# Stepwise mutation of a nanobody against a SAC3/GANP/THP3 domain protein

The target was the SAC3/GANP/THP3 conserved domain-containing protein of Palpitomonas bilix.

Target sequence: MGTREPKNEFEFAAYRILYCTCRRDWQRLIEEMLQLSTAAKEHAAVKHALLVRKAVMTENYHKLFALYRSAPFMSSYVMDISVAEWRYKALKQSVQAFRPTVSVEFMAELLGMRTVSSAVEYLHNHGAVTKDTNGSHVVDAKASVSSITPVSLSSTLDVGQAAEEKQFFRK

Starting nanobody (VHH), numbered sequentially: QVQLQESGGGLVQAGGSLRLSCVASGRISSLDIMVWFRQAPGKERKFVAAIARDDTQYAESVKGRFTISRDNAKNTVHLQMNSLKPEDTAVYYCHSLGFRGFREYWGKGTQVTVSS

Modelled complex:
Amino acid sequence: MGTREPKNEFEFAAYRILYCTCRRDWQRLIEEMLQLSTAAKEHAAVKHALLVRKAVMTENYHKLFALYRSAPFMSSYVMDISVAEWRYKALKQSVQAFRPTVSVEFMAELLGMRTVSSAVEYLHNHGAVTKDTNGSHVVDAKASVSSITPVSLSSTLDVGQAAEEKQFFRK
Amino acid sequence: QVQLQESGGGLVQAGGSLRLSCVASGRISSLDIMVWFRQAPGKERKFVAAIARDDTQYAESVKGRFTISRDNAKNTVHLQMNSLKPEDTAVYYCHSLGFRGFREYWGKGTQVTVSS
Repeated sequence: MGTREPKNEFEFAAYRILYCTCRRDWQRLIEEMLQLSTAAKEHAAVKHALLVRKAVMTENYHKLFALYRSAPFMSSYVMDISVAEWRYKALKQSVQAFRPTVSVEFMAELLGMRTVSSAVEYLHNHGAVTKDTNGSHVVDAKASVSSITPVSLSSTLDVGQAAEEKQFFRK
Repeated sequence: QVQLQESGGGLVQAGGSLRLSCVASGRISSLDIMVWFRQAPGKERKFVAAIARDDTQYAESVKGRFTISRDNAKNTVHLQMNSLKPEDTAVYYCHSLGFRGFREYWGKGTQVTVSS
């Protein structure tokens, strides 16, 4: 019985690294990384997975969602495990860090959303307060700090939005 | 370049305690995963505990008895080992896994011997 080396074995190594990152399973992550071959370390999917790990660890959500949009193969579907968590953490970080306001355009980019209108709906569904100020639509960060919630007040938008976003970023 | 130096090993009776330390002589980040491994004679190196920021994880065989901690100001990681058993006898290695790329470093190890 001969051994077959599947062409996609490095792709699956990347998925396991992403899964462990999403689940915060450091023991299995370490085991996976110590077992990586030299060839696997050079594979585009593995390199992408390590950049995602770095972005998660540094809480760099702008970079994290750029990596989500540019994910190779099926990697974005593994990342979906944590997208809702990451979006809320990005929202929470933003309303705690910015004073007194932050533009909804910036929030759309930070949250990895294709349109400003989708970002505004997400913000409202998670309890953020927005307002128009001199022709600019902004998140009222001060008012939002006490009202944001990790569970959507309406759960319908986030699911459809994630599927749409993947269709645009096929590589 | 980073060098890791373990200390605190020794001989202890079953049920006793030891505290291992690992001091880094170069720059390590609080975002690095710091890990303790152990290797008994003639056996493969096994995971013991890891810390990433404040998140900790343990091998099932040591859970509840060992505690990993990190002092970023002193560039030091500790392993508090309580309720030691003869099965815990091994060389204990400190390992750092960088959050960027595949930068990893190993200590030279410290012997822990638990007598019955």

All structures and outcomes below were predicted by computation, and none was measured.

Step 1. Binder mutations A52G and F102W were predicted to impair binding. In the starting template, A52 had touched target W26, and F102 had nestled against target M33, L36, K41 and L50. The variant could not be placed reliably, leaving neither mutation individually to blame.

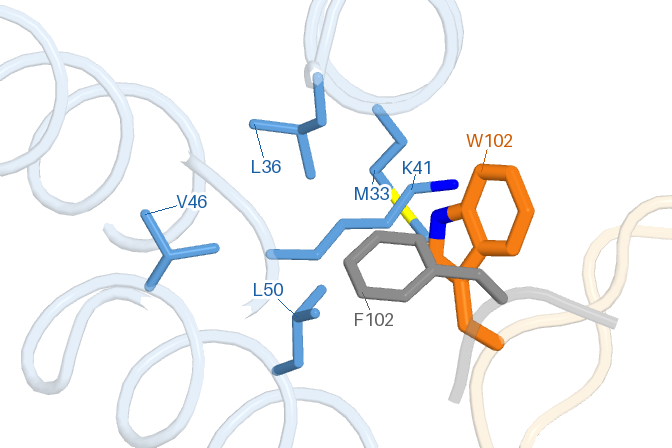
F102W beside target M33, L36, K41 and L50, with the old side chain gray, the new one orange and target residues blue. These views use one predicted model apiece and draw its polar contacts as dashes; the description keeps to bonds found in a majority of the models.

Step 2. A52Q in CDR2 was computed to be favorable and was kept. Alanine had met target W26, whereas glutamine reached target M57, suggesting that the longer side chain suited this surface. Binder I33 now contacted W26.

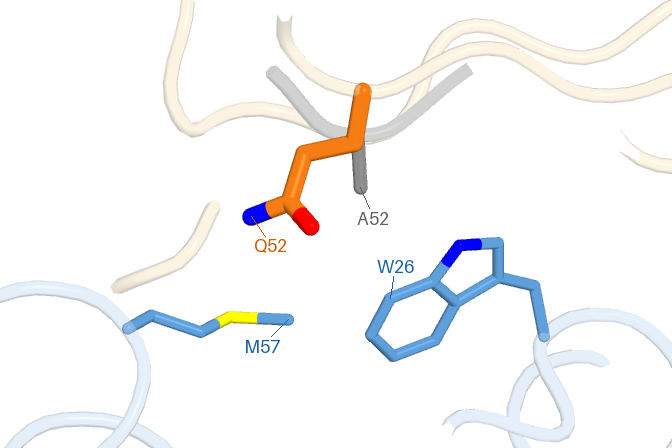
A52Q with target W26 and M57.

Step 3. With L31F, Q57M and F99E, computed binding went down sharply, and no dependable complex emerged. Binder L31 and F99 had rested on target M57 and T58, while binder Q57 had hydrogen-bonded to the backbone of target R24 and W26. Replacing a contacting ring with a charge was one possible cost.

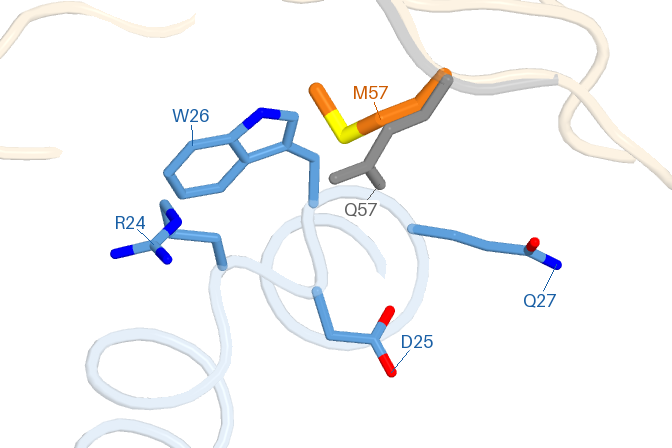
Q57M overlaid on the template pose, near target R24, W26 and Q27.

Step 4. D55E and Q57N gave a better predicted binder, which became the template. The longer E55 traded a hydrogen bond to target W26 for packing against target W26 and M57. The shorter N57 stayed on W26 but lost the backbone hydrogen bonds. Added packing, including binder I33 and F47 against target I30, may have outweighed the lost polar contacts.

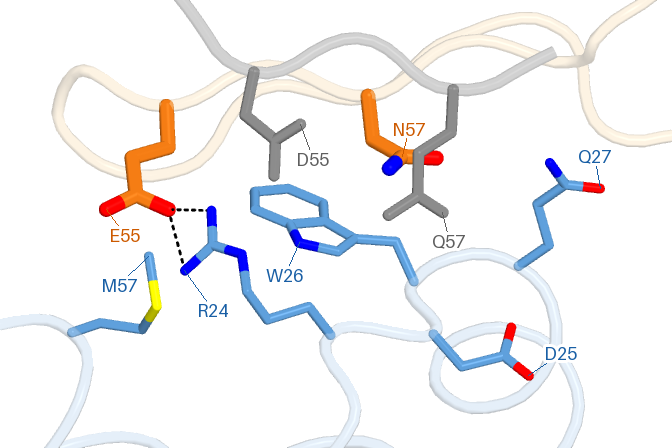
Q57N and D55E with target R24, W26, Q27 and M57.

Step 5. Q52V with Y58N was expected to hurt greatly. Binder Q52 had bridged target W26 and M57 and hydrogen-bonded to target R53, a role for which valine lacks the reach and polarity. Binder Y58 had bonded to target Q27 through its backbone. The variant's placement was too uncertain to show what replaced these contacts.

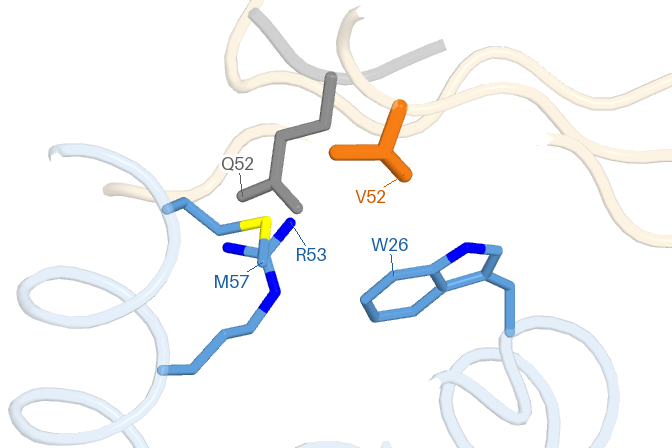
Q52V among target W26, R53 and M57.

Step 6. L31D and R53G in the binder were computed to be strongly unfavorable, with no trustworthy pose. L31 had lain against target K54 and T58, and binder R53 against target M57. A short carboxylate and a glycine probably offered too little nonpolar surface, despite the nearby lysine's positive charge.

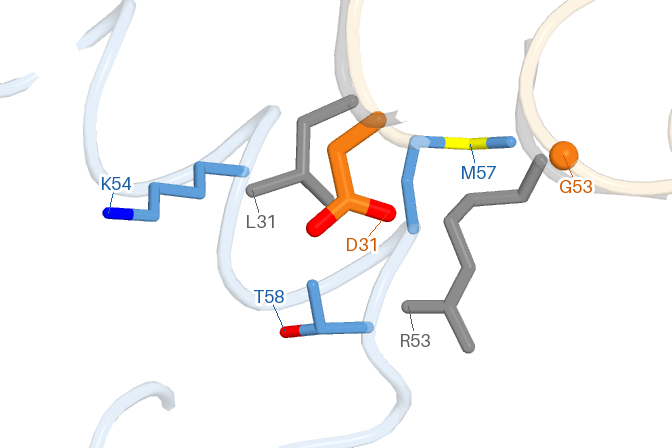
L31D and R53G superimposed on the template pose, beside target K54, M57 and T58.

Step 7. Binder mutations R53N, H95L and G98F made a poorer predicted binder. N53 hydrogen-bonded to the backbone of target M57 instead of packing against that residue, L95 gained firmer contact with target L34, and F98 found no stable partner. Lost packing of binder F47 on target I30 and binder A50 on target W26 may have offset the gains.

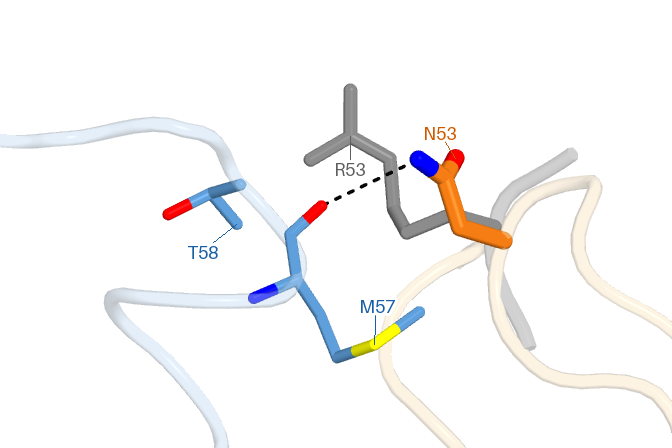
Binder R53N with target M57 and T58.

Step 8. A50F plus H95W was predicted to impair binding severely. Binder A50 had sat against target W26, and H95 had only grazed target L34. The bulky rings may not have fitted, although there was no reliable model to confirm crowding.

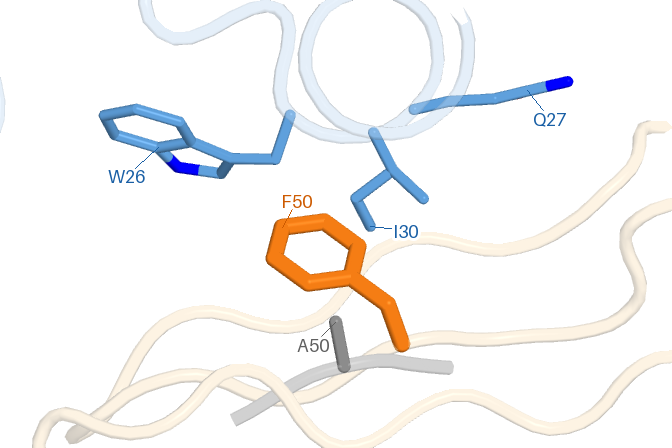
A50F near target W26, Q27 and I30.

Step 9. After Q52A, D54G and G98D, computed binding went down steeply and the pose became uncertain. Binder D54 and G98 had made little or no contact. Removing the glutamine that engaged target W26, R53 and M57 was a plausible cause, consistent with step 2, though the other mutations could have disturbed their loops.

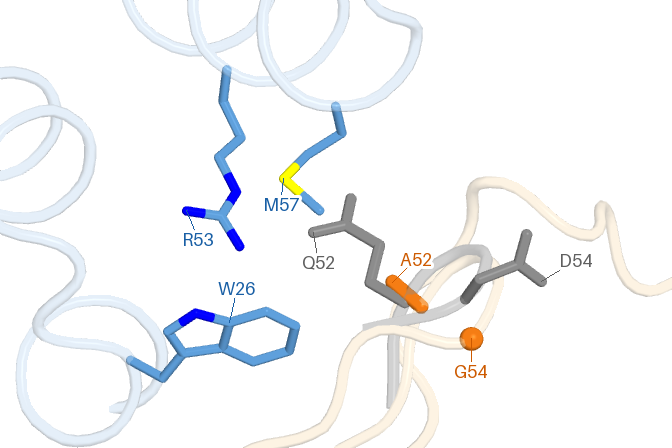
Q52A and D54G mapped onto the template pose, with target W26, R53 and M57.

Step 10. G98L and F99W in CDR3 yielded a far poorer predicted binder. F99 had contacted target L50 and K54; tryptophan instead met target M33, L50 and R53. L98 made no lasting contact, and binder L97 left target I30. The added bulk may have unsettled the loop.

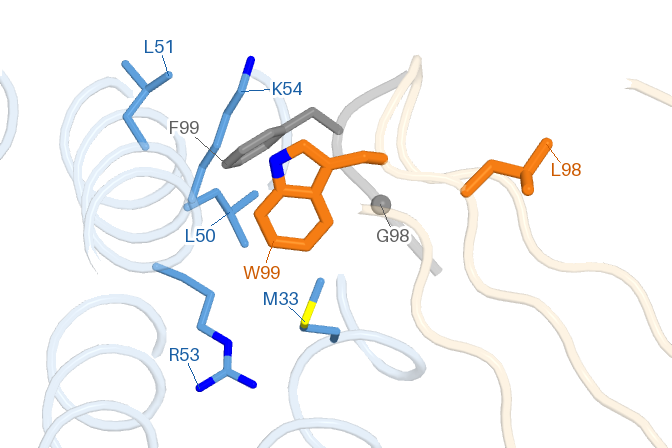
F99W and G98L with target M33, L50, R53 and K54.

Step 11. R100F alone was computed to be unfavorable. The arginine had lacked a consistent partner, whereas phenylalanine reached target L51. Binder L97, however, lost its contact with target L34, so the new hydrophobic contact may have come at the expense of a more useful one.

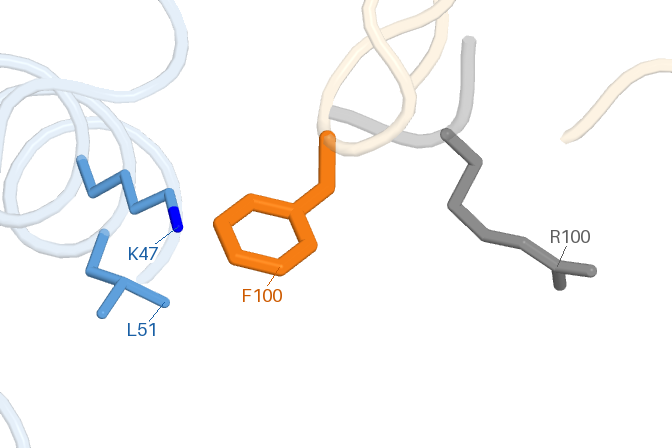
R100F beside target K47 and L51.

Step 12. L31I and F99L were expected to hurt substantially. The binder shifted, with I31 moving off target K54 and L99 off target L50, and both meeting target M57 and T58. Binder I33 lost target I30 and M33, and Q52 lost its hydrogen bond to target R53. Preserving hydrophobicity was apparently not enough.

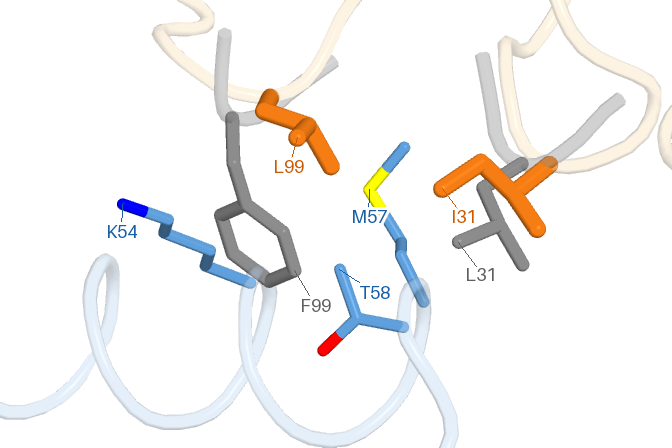
F99L and L31I near target K54, M57 and T58, with the old binder overlaid on the new pose.

Step 13. I51W with E104V was computed to be highly unfavorable, and the binder found no credible placement. Binder I51 had merely brushed target W26, and E104 had held no regular contact, so the contacts did not explain the result.

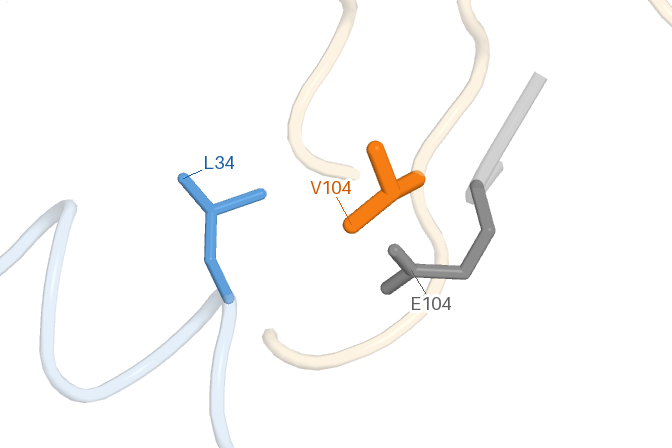
E104V set onto the template pose, near target L34.

Step 14. E55K, Y58F and L97D sent computed binding far down, leaving the pose unresolved. Binder L97 had covered target I30, M33 and L34, a hydrophobic patch where burying aspartate would probably be costly. E55K also reversed a charge beside target W26 and M57, while Y58F altered a residue whose backbone had bonded to target Q27.

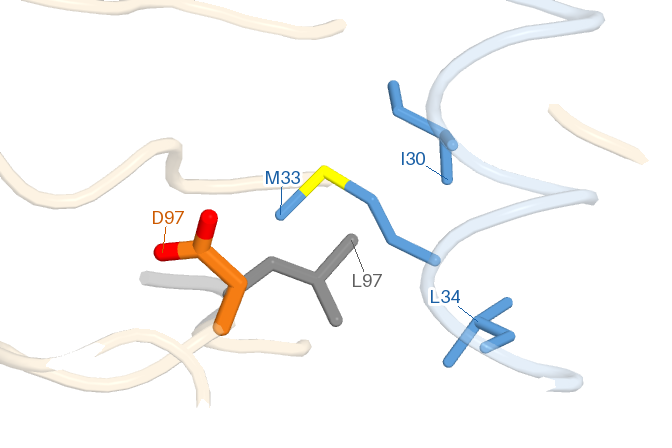
L97D placed on the template pose, facing target I30, M33 and L34.

Step 15. F99M and E104Q were predicted to improve binding and were carried forward. Binder position 99 moved from target L50 and K54 to target M33 and R53, perhaps because flexible methionine fitted there more easily. The previously unengaged position 104, now neutral, lightly touched target M33, L34 and K41. Neither mutation was tested alone.

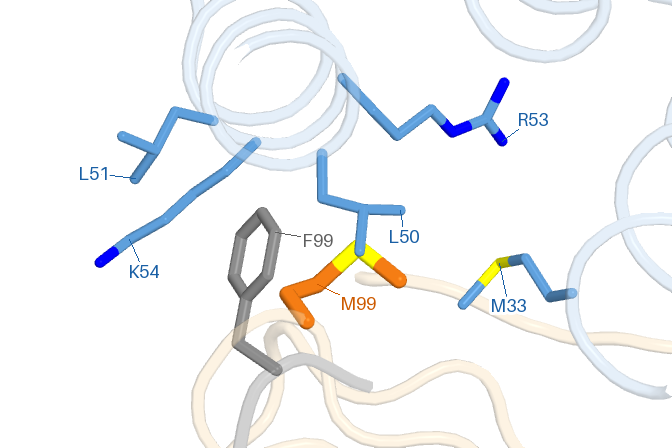
F99M with target M33, L50, R53 and K54.

Step 16. With D32N, R100F and G101N, computed binding went up, and this variant became the template. Binder R100 had by now lain near the like charge of target K54; F100 removed that pairing and packed against target L50, L51 and K54. Neither asparagine engaged the target steadily. The contrast with step 11 could reflect the changed template or the accompanying mutations.

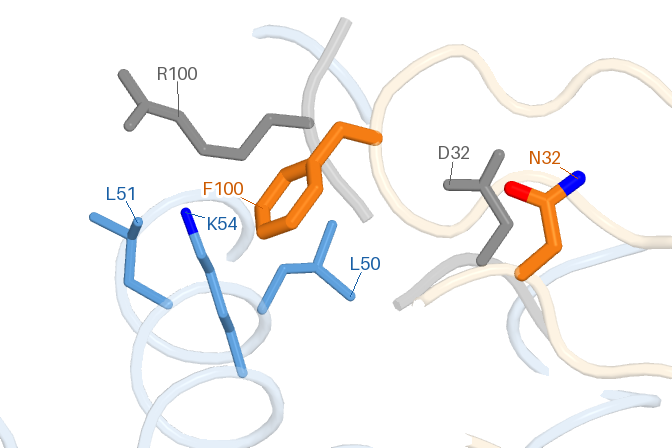
R100F and D32N with target L50, L51 and K54.

Step 17. T56P and M99F produced a much poorer predicted binder. Position 56 only skimmed target W26 before and after. F99 kept target R53 and K54 but exchanged target M33 for M57, while binder L31, F47 and A50 lost packing contacts. Either the rigid ring or proline's constraint on CDR2 could have been responsible.

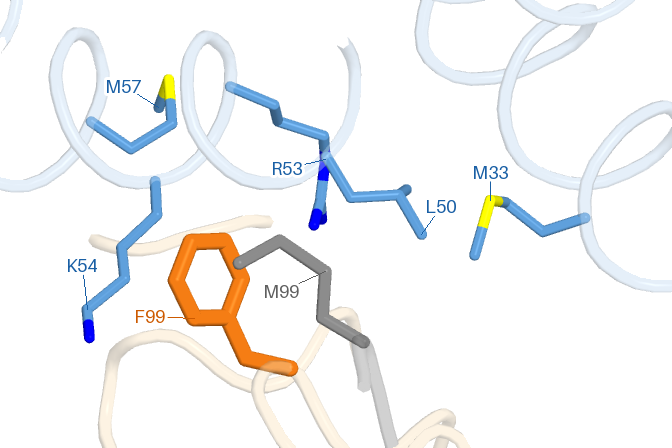
M99F among target M33, R53, K54 and M57.

Step 18. N57F left computed binding essentially unchanged and was not adopted. Phenylalanine still lay against target W26 but gave up the hydrogen bond to the backbone of target R24, suggesting that this bond was dispensable or that ring packing compensated.

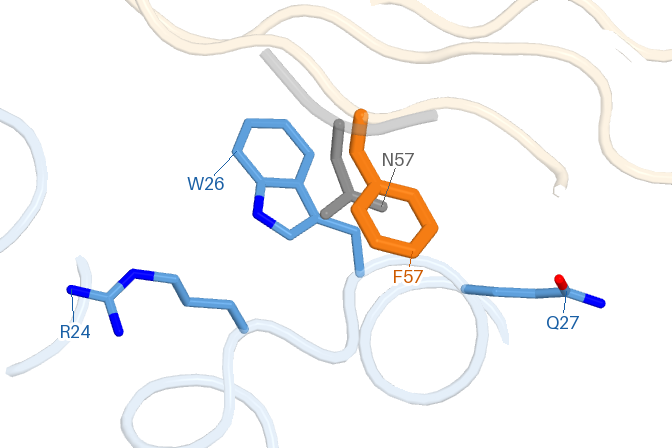
N57F beside target R24, W26 and Q27.

The best design came from step 16 and was a far better predicted binder than the start. It carried D32N, A52Q, D55E, Q57N, F99M, R100F, G101N and E104Q.

Final sequence: QVQLQESGGGLVQAGGSLRLSCVASGRISSLNIMVWFRQAPGKERKFVAAIQRDETNYAESVKGRFTISRDNAKNTVHLQMNSLKPEDTAVYYCHSLGMFNFRQYWGKGTQVTVSS

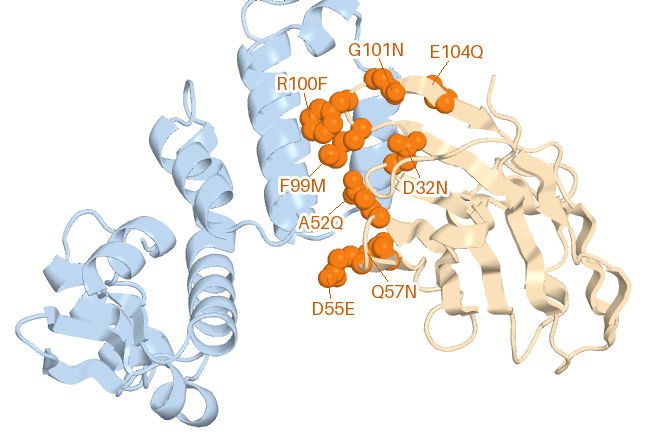
The final complex, with the target pale blue, the binder pale orange and side chains differing from the start as orange spheres.

Overall, the predictions favored broad nonpolar coverage of the target's helices. Binder I33, V35 and F47 covered target I30, L97 met target M33 and L34, and F102 lay against target M33, L36, K41 and L50. The best combination also placed a flexible methionine at binder position 99, against target M33, R53 and K54, and a phenylalanine at 100, against target L50, L51 and K54, although that ring was favored only alongside other mutations.

Around target W26 and M57, the predictions favored long polar side chains that could also pack: glutamine at binder position 52, the only gain traced to a single mutation, and glutamate at 55, introduced with N57. Binder position 57 accepted either asparagine or phenylalanine. Judging from combined mutations, the changes to avoid were short side chains at binder positions 52 and 53, added bulk at 50, 95 or 98, and acidic replacements for the hydrophobic residues at 31, 97 and 99.